# Minibinder mutations against an acyl-CoA dehydrogenase C-terminal domain protein

The target was an acyl-CoA dehydrogenase C-terminal domain-containing protein from Micrococcaceae, possibly just one domain of it.

Target sequence: MATFLNMVAPAAALGAAENALEVFGDLMKVRKVKQTTQARQADSPLAQARFSQAYGQVATARLHWQEAVRVVSAAYDRRPVAFSDDERARYRLSLGLSGAASAEAVRLILTGSGGSVHRLTHPLQRIQRDVNVLLNHASLTMDPILEQAGRGLLDLGFSIPAEQF

The site was a mostly helical surface where small alanine and glycine residues lay among larger hydrophobic and charged side chains. The binder was a 76-residue minibinder.

Starting design and first lead: MTFDELIEKMKEVLKDFPGGEEIIEIVELLKDASLKYSLELIVEVFKEQEKPTPDPEKIQKVINYIEEFLEDNYAN

This is the structural model for those sequences.
């Protein structure tokens, strides 16, 4: 039961990050580096590097999402449906890491750290707010995920009932 | 289908589904900025739920509503 809820918020966070990357990429192709030049943002090596970093975080988030789906699917193919503690730890950690990478992708897009990058307007700021709210959802709160996943991976048993994780 | 119609249809199907209220809250959060991509990935979650013993007819209805909404609003 908690499995379904644990997956919906990470899916939404990844979708928001994918949207942010598309919006940022489109804007870079039409925005000028300076008002007095024809050069676009997309022609700037610094902007290209920032795009690659954000793209990489989205790709990382997608890989972690896909791993969580694979683990859940394997457990749901069993009759009766069953998770080992290792499987619960692994899929929960993967979902949390997917959410974290999604948030990092959005942060990279918006902050433009290390260069003269203008803050982007309304659509990307709203995407950042959406991701921040999702990260506070119980299914993406990393500290409890990290603690319980670590206990499971170290064969120490969960400190809460497995049904709650 | 409009977004409000999607939400009403999902609420009806999910009213007794464990976690249904939380799913609606997440979708409503995404209304303005992230809806297309997030709904596509949420459909992936719903498709994984079809394999287990949960009520597959309700899950399939929700999938159908979301896919209809995506086609109506984001086709092409």
């Amino acid at each position: 039961m908690a499995t379904f809820l644990n997956m919906v918020a990470p899916a939404a966070a990844l979708g928001a990050a994918e949207n942010a990357l598309e919006v940022f990429g489109d804007l870079m192709k039409v925005r000028k580096v300076k008002q007095t030049t024809q050069a676009r943002q997309a022609d700037s090596p610094l902007a290209q590097a920032r795009f690659s970093q954000a793209y990489g975080q989205v790709a990382t988030a997608r890989l972690h999402w896909q791993e969580a789906v694979r683990v859940v699917s394997a457990a749901y193919d069993r009759r009766p449906v069953a998770f080992s503690d290792d499987e619960r730890a692994r899929y929960r950690l993967s979902l949390g890491l997917s959410g974290a990478a999604s948030a990092e992708a959005v942060r990279l897009i918006l902050t433009g750290s290390g260069g003269s990058v203008h803050r982007l307007t309304h659509p990307l700021q709203r995407i950042q707010r959406d991701v921040n709210v999702l990260l506070n959802h119980a299914s993406l709160t990393m500290d409890p995920i990290l603690e319980q996943a670590g206990r499971g991976l170290l064969d120490l048993g969960f400190s809460i009932p497995a049904e709650q994780f | 289908m409009t977004f409000d119609e999607l939400i009403e249809k999902m609420k009806e199907v999910l009213k007794d589904f464990p976690g249904g209220e939380e799913i609606i809250e997440i979708v409503e959060l995404l209304k303005d900025a992230s809806l297309k991509y997030s709904l596509e990935l949420i459909v992936e979650v719903f498709k994984e739920q079809e394999k287990p013993t949960p009520d597959p007819e309700k899950i399939q209805k929700v999938i159908n509503y979301i896919e209809e909404f995506l086609e109506d609003n984001y086709a092409n």

All structures and binding outcomes here came from computation rather than experiment. Mutated residues belong to the binder, and the residues they touch belong to the target.

## Trial 1

Leu29→Glu, Val45→Leu and Phe46→Gln changed three hydrophobic residues. Leu29 had rested on Val133 and Leu134, Val45 on Phe4, Met7 and Trp65, and Phe46 on Phe4.

Predicted binding was far weaker, and the variant could not be placed reliably. Making two nonpolar contacts polar may have been responsible.

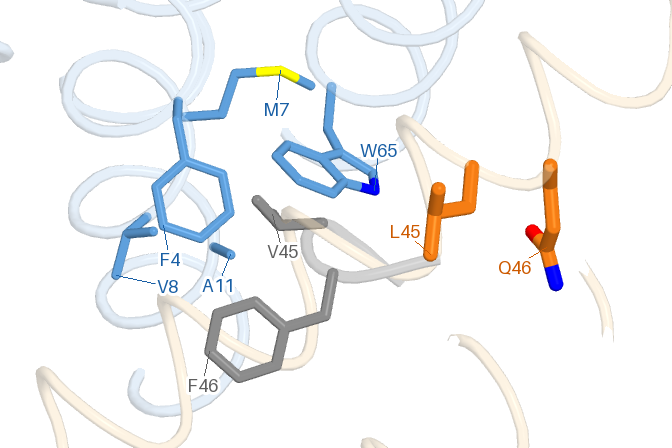
Val45→Leu and Phe46→Gln overlaid on the earlier pose, with old side chains gray, new ones orange, and target residues including Phe4, Met7 and Trp65 blue. Throughout, dashed lines are the polar contacts of just the one model drawn; the text goes by what most predictions agree on, which may be fewer bonds.

## Trial 2

Leu41→Phe and Glu44→Gly altered helix 3, where Leu41 had packed against Ala11 and Leu14 and Glu44 had grazed Trp65.

The pair scored far below the current lead. Phe41 additionally reached Gly15 and Glu18, while Gly44 made no lasting contact. The ring may have been too bulky, or glycine may have destabilized the helix.

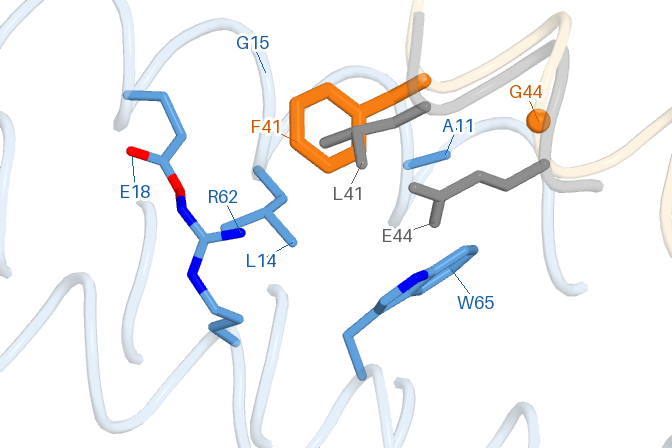
Leu41→Phe and Glu44→Gly near target Ala11, Leu14 and Trp65.

## Trial 3

Leu41→Gln and Glu44→Asp replaced the same neighbors of Ala11, Leu14 and Trp65.

The predicted effect was negative. Gln41 hydrogen-bonded to Arg62 but left Leu14, and Asp44 had no steady partner. The new bond perhaps did not repay the lost packing.

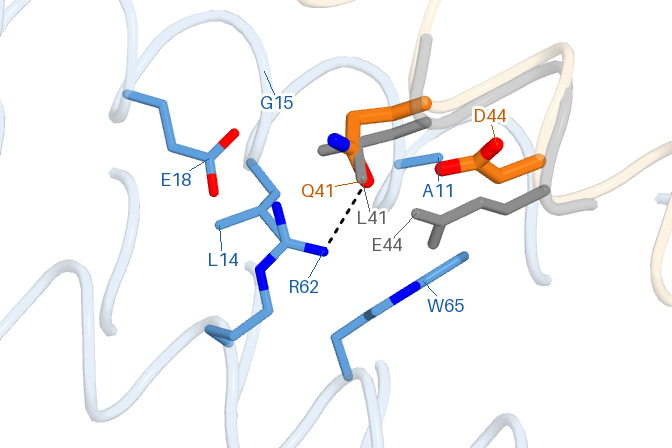
Leu41→Gln and Glu44→Asp near target Leu14, Arg62 and Trp65.

## Trial 4

Pro18→Tyr, Leu29→Phe and Phe46→Val came together. Pro18 had touched Met1 from a loop, Leu29 had met Val133 and Leu134, and Phe46 had met Phe4.

The variant was expected to be a much weaker binder. Its placement was too uncertain for contacts to explain why.

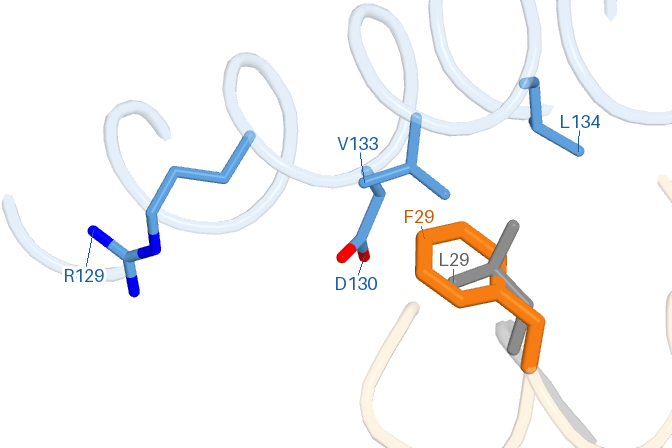
Leu29→Phe beside target Val133 and Leu134.

## Trial 5

This trial combined Asp32→Arg, Ala33→Ile, Leu41→Asp and Lys51→Asn. Asp32 had formed a salt bridge with Arg126, and Ala33 had contacted Asn19, Arg126 and Ile127. Leu41 had covered Ala11 and Leu14, while Lys51 had brushed Ser73 and Asp77.

These mutations were expected to hurt greatly, and no dependable binding mode emerged. Repulsion from Arg126 and a charge against Ala11 and Leu14 were plausible causes.

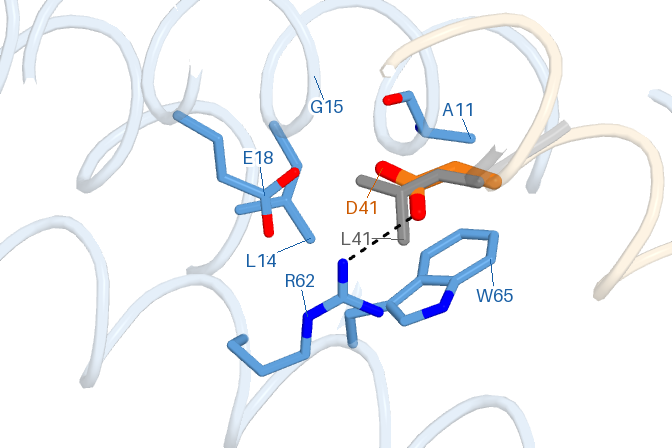
Leu41→Asp beside target Ala11, Leu14 and Glu18.

## Trial 6

The mutations were Glu22→Ala, Ser38→Ile and Glu44→Arg. Ser38 had sat against Ala12, hydrogen-bonding to its backbone. Binder Glu22 had lightly touched Leu5, as Glu44 had Trp65.

The design scored far below the current lead, with no trustworthy pose. Isoleucine cannot make serine's hydrogen bond and may have crowded the target helix, though it was not tested alone.

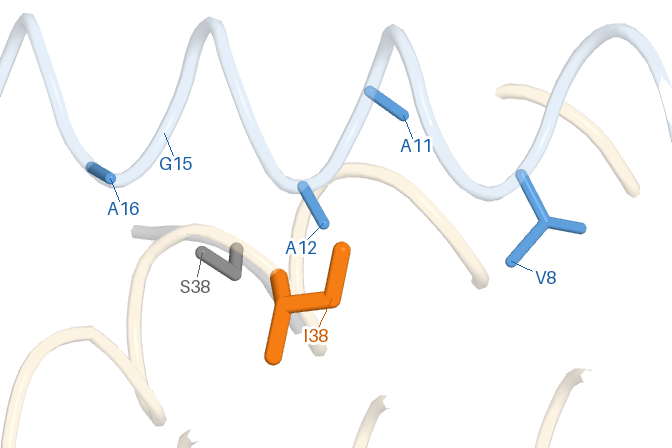
Ser38→Ile overlaid on the earlier pose near target Ala12, Gly15 and Ala16.

## Trial 7

Leu30→Ile, Asp32→Glu and Glu48→Lys were tried together. Leu30 had contacted Ala12, Asp32 had paired with Arg126, and Glu48 had lain on Val69 while hydrogen-bonding to Ser73.

Predicted binding was weaker. The Ala12 and Val69 contacts survived, but the salt bridge and hydrogen bond disappeared, possibly outweighing gains at binder Gln49 and Pro54.

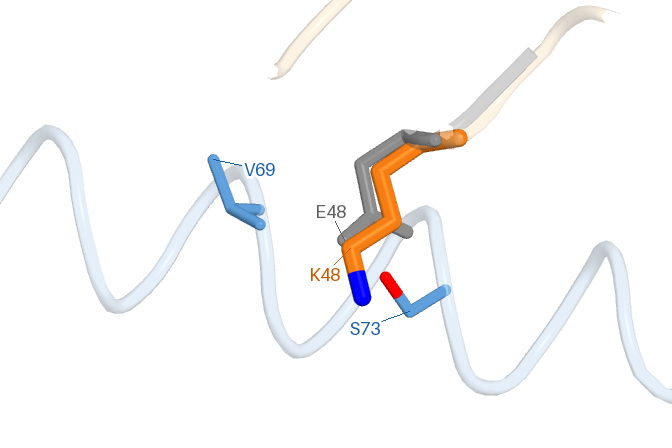
Glu48→Lys beside target Val69 and Ser73.

## Trial 8

Leu29→Arg changed the helix 2 contact with Val133 and Leu134, and Phe46→Trp enlarged the ring against Phe4.

The predicted effect was negative. The binder shifted, Arg29 only skimmed Asp130, Trp46 only skimmed Met1, and binder Pro52 left Tyr76. Losing both hydrophobic contacts probably mattered.

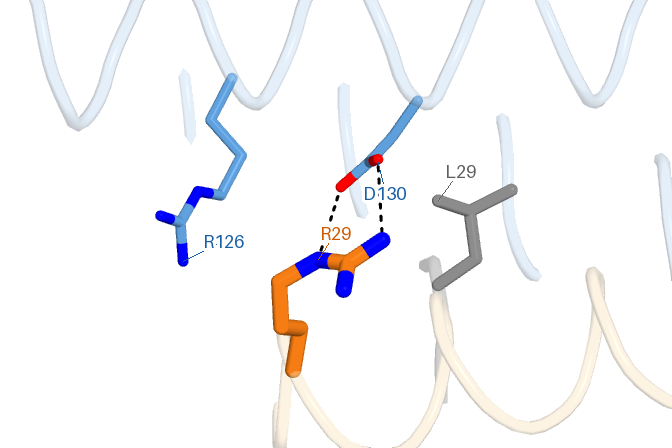
Leu29→Arg near target Arg126 and Asp130, with the old binder overlaid on the new pose.

## Trial 9

This variant carried Leu29→Met, Ala33→Pro, Leu41→Gln and Val45→Ile. The old residues' partners had included Leu134, Ile127, Leu14 and Phe4, respectively.

Predicted binding was essentially unchanged, so the starting design remained the current lead. Pro33 added Pro123 and Gln41 bonded to Arg62, whereas Met29 lost Leu134 and Ile45 lost Phe4. Gains and losses may have canceled.

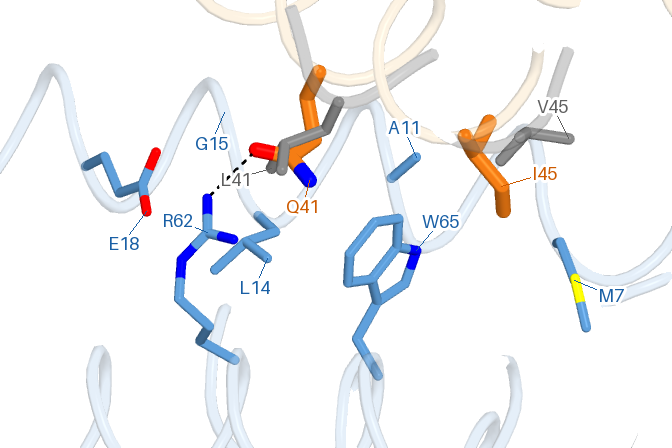
Leu41→Gln and Val45→Ile near target Met7, Arg62 and Trp65.

## Trial 10

Ile26→Val joined Asp32→Glu, Val45→Phe and Glu48→Ile. Ile26 had spanned Val8, Ala9, Leu134 and His137. Asp32 had engaged Arg126, Val45 the patch around Met7, and Glu48 both Val69 and Ser73.

The combination was expected to hurt. Phe45 kept valine's partners, but Val26 no longer reached Leu134, and Glu32 and Ile48 made only glancing contact. Any of those losses could have contributed.

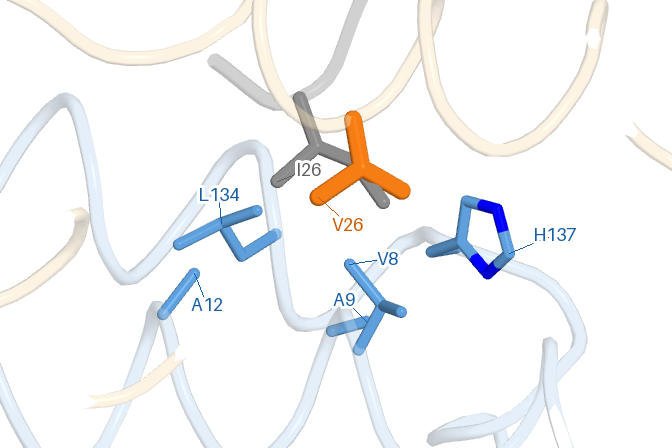
Ile26→Val among target Val8, Ala9, Leu134 and His137.

## Trial 11

Pro18→Asn, Asp32→Tyr, Ala33→Leu and Glu48→Asp were combined. Pro18 had touched Met1, Asp32 had paired with Arg126, Ala33's backbone had bonded to Asn19, and Glu48 had bonded to Ser73.

Predicted binding was much weaker. Leu33 settled against Ala16, Ile127 and Asp130, and the other replacements hardly reached the target. The loss of those polar bonds was a likely cost.

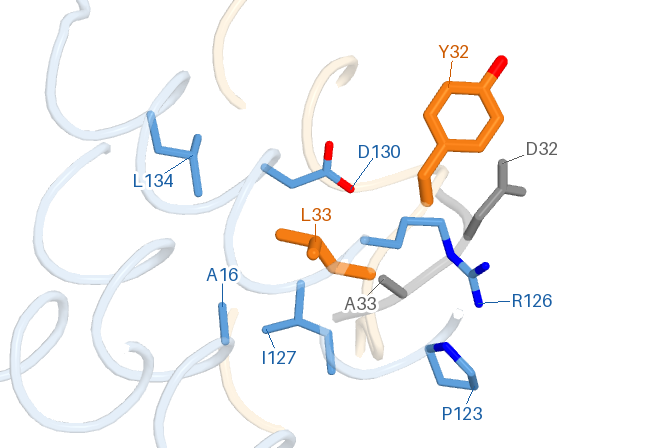
Ala33→Leu and Asp32→Tyr near target Arg126, Ile127 and Asp130.

## Trial 12

Tyr37→His and Leu41→Ala shrank two helix 3 residues. Tyr37 had lain along Gly15, Glu18 and Asn19 and hydrogen-bonded to target Glu22, while Leu41 had covered Ala11 and Leu14.

The variant scored below the current lead. His37 kept the hydrogen bond, but Ala41 lost Leu14 and binder Val45 lost Phe4, which binder Ile59 now touched. Thinner packing along helix 3 was a possible cause.

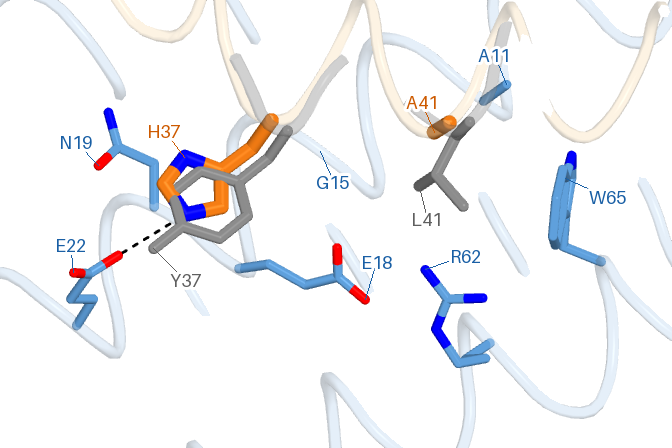
Tyr37→His and Leu41→Ala near target Ala11, Asn19 and Glu22.

## Trial 13

Ile26→Leu reshaped the residue between Val8, Ala9, Leu134 and His137, and Gln49→Asn shortened one that had touched Phe4.

The result was expected to be a weaker binder. Asn49 added Tyr76, but Leu26 missed Leu134, as valine had, suggesting that isoleucine's shape fitted better.

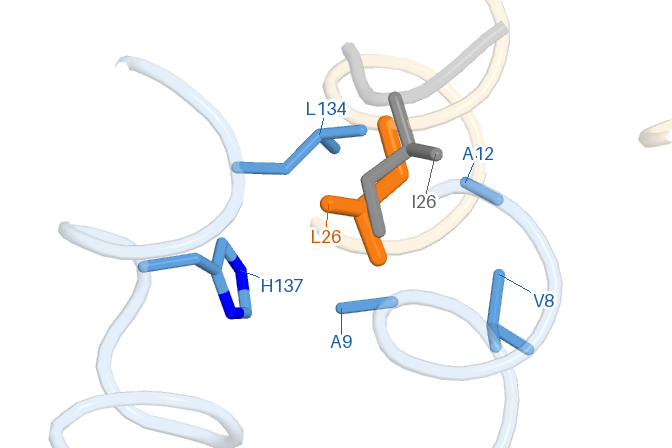
Ile26→Leu among target Val8, Leu134 and His137.

## Trial 14

Glu48→Ala and Gln49→Glu moved a negative charge along helix 3. Glu48 had engaged Val69 and Ser73, and Gln49 had rested on Phe4.

The predicted effect was positive, and this became the current lead. Ala48 merely brushed Tyr76, but Glu49 hydrogen-bonded to it while keeping Phe4, and binder Lys51 also packed against Tyr76. A carboxylate is a good acceptor for a tyrosine hydroxyl, which may explain the gain.

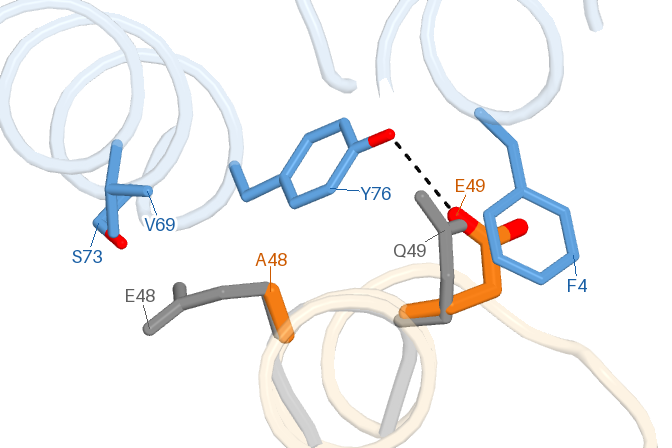
Gln49→Glu and Glu48→Ala near target Phe4, Val69, Ser73 and Tyr76.

## Trial 15

Ile23→Ala, Ala33→Pro, Tyr37→Lys and Ala48→Val followed. In the current lead, Ile23 had touched Phe4 and Leu5, and Tyr37 had bonded to target Glu22. Ala33 had scarcely reached Ile127, and Ala48 scarcely Tyr76.

Predicted binding was stronger, and all four were carried forward. Ala23 met Phe4 and Val8, and Val48 packed against Tyr76. Pro33 met Pro123 and Ile127, with a backbone bond to Asn19, while Lys37 formed a salt bridge with target Glu22. Charge pairing and closer packing may both have contributed.

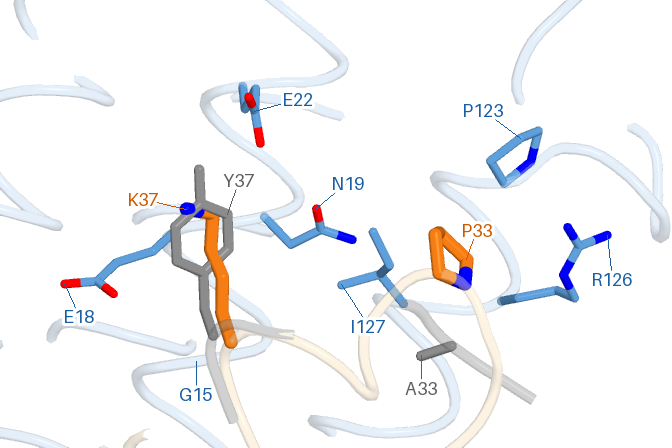
Tyr37→Lys and Ala33→Pro near target Asn19, Glu22, Pro123 and Ile127.

## Trial 16

This trial made Ala23→Tyr, Lys37→Pro, Phe46→Asn and Glu49→Leu. Ala23, Phe46 and Glu49 had all touched Phe4, with Glu49 also bonding to Tyr76, and Lys37 had paired with target Glu22.

The predicted effect was strongly negative. The Phe4 contacts persisted, but both polar interactions vanished, and binder Val48 and Lys51 left Tyr76. Those losses were probably costly, and proline may also have disturbed helix 3.

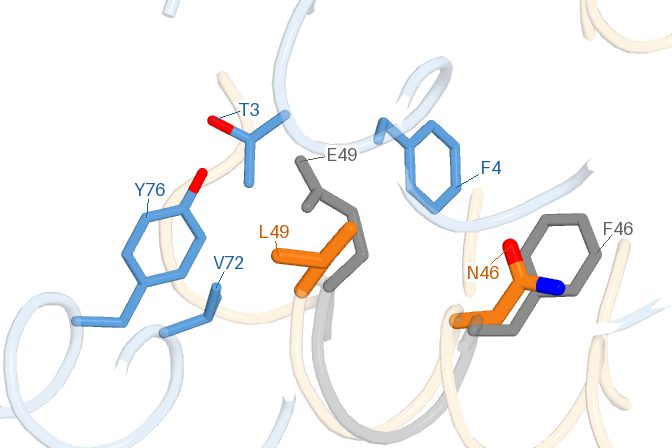
Glu49→Leu and Phe46→Asn near target Thr3, Phe4 and Tyr76.

## Trial 17

Glu22→Ile, Lys37→Arg and Glu49→Asp replaced the binder's partners for target Leu5, Glu22 and Tyr76, respectively.

The variant scored far below the current lead. Ile22 kept Leu5, but Arg37 switched its salt bridge to Glu18, close to the like-charged Arg62, and Asp49 lost Tyr76. Side-chain reach seemed to matter even with charge preserved.

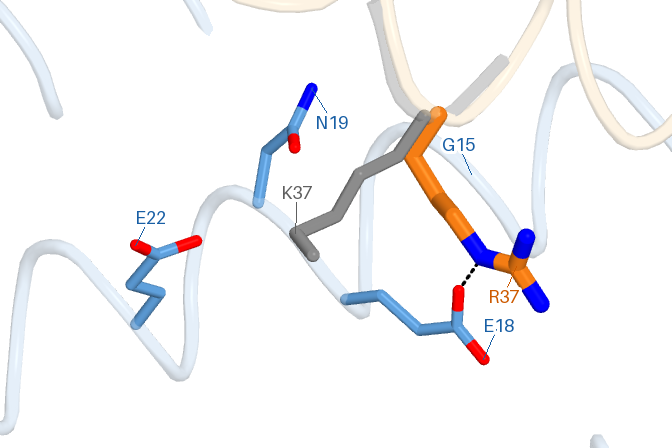
Lys37→Arg beside target Gly15, Glu18, Asn19 and Glu22.

## Trial 18

Leu30→Ser, Asp32→Gly and Leu41→Val each introduced a smaller residue. Leu30 had rested on Ala12, Asp32 by now only grazed Arg126, and Leu41 had contacted Ala11, Leu14 and Trp65.

The mutations were expected to help and were kept. Ser30 and Gly32 made faint contact, and Val41 retained Ala11 and Trp65. Elsewhere, binder Glu25 bonded to His137 and Ile26 gained Leu134 and Leu140, although some helix 3 contacts were lost. Less bulk may have let helix 2 settle closer, but the contacts gave no clear explanation.

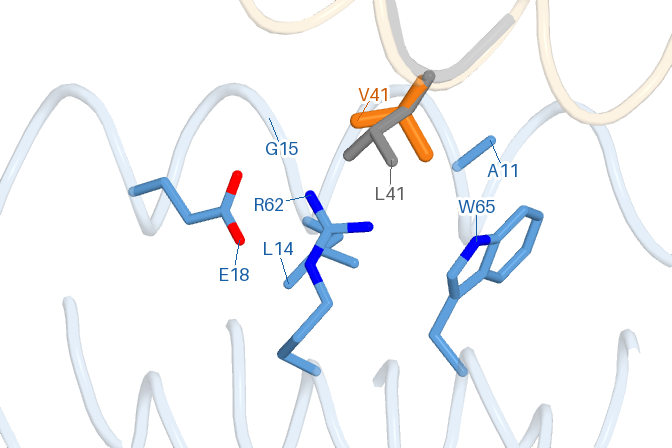
Leu41→Val beside target Ala11, Leu14 and Trp65.

## What the target wants from a binder

The best design combined the mutations of trials 14, 15 and 18. Its predicted binding was far stronger than the starting design's, and its interface was modelled with confidence.

Final design: MTFDELIEKMKEVLKDFPGGEEAIEIVELSKGPSLKKSLEVIVEVFKVEEKPTPDPEKIQKVINYIEEFLEDNYAN

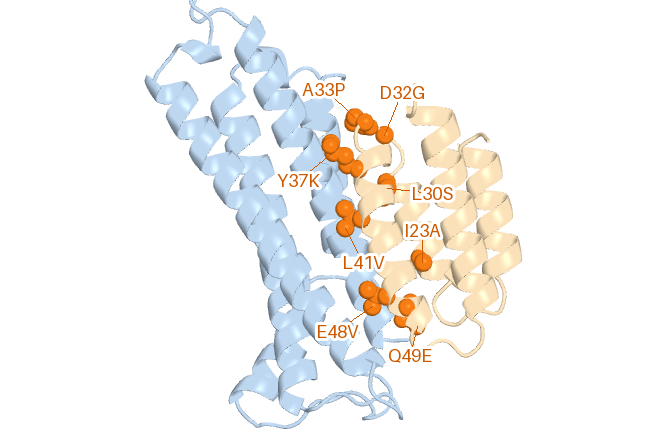
The final complex, with the target pale blue, the binder pale orange, and side chains that differ from the start as orange spheres.

The predictions favored a hydrophobic center, with binder Ile26 spanning target Val8 and Leu134, Leu29 on Val133, and Val45 and Phe46 around Phe4. Along the target's alanine-rich helix they favored compact residues, notably Ser38 and Val41. At the edges they favored binder Pro33 against Ile127, Lys37 paired with target Glu22, and Val48, Glu49 and Lys51 around Tyr76.

Since mutations always came in groups, these preferences remain inferences. With that caution, the predictions favored avoiding charge at binder position 29, extra bulk at 38 and 41, replacements for Ile26 or Phe46, proline or arginine at 37, and shorter side chains at 49.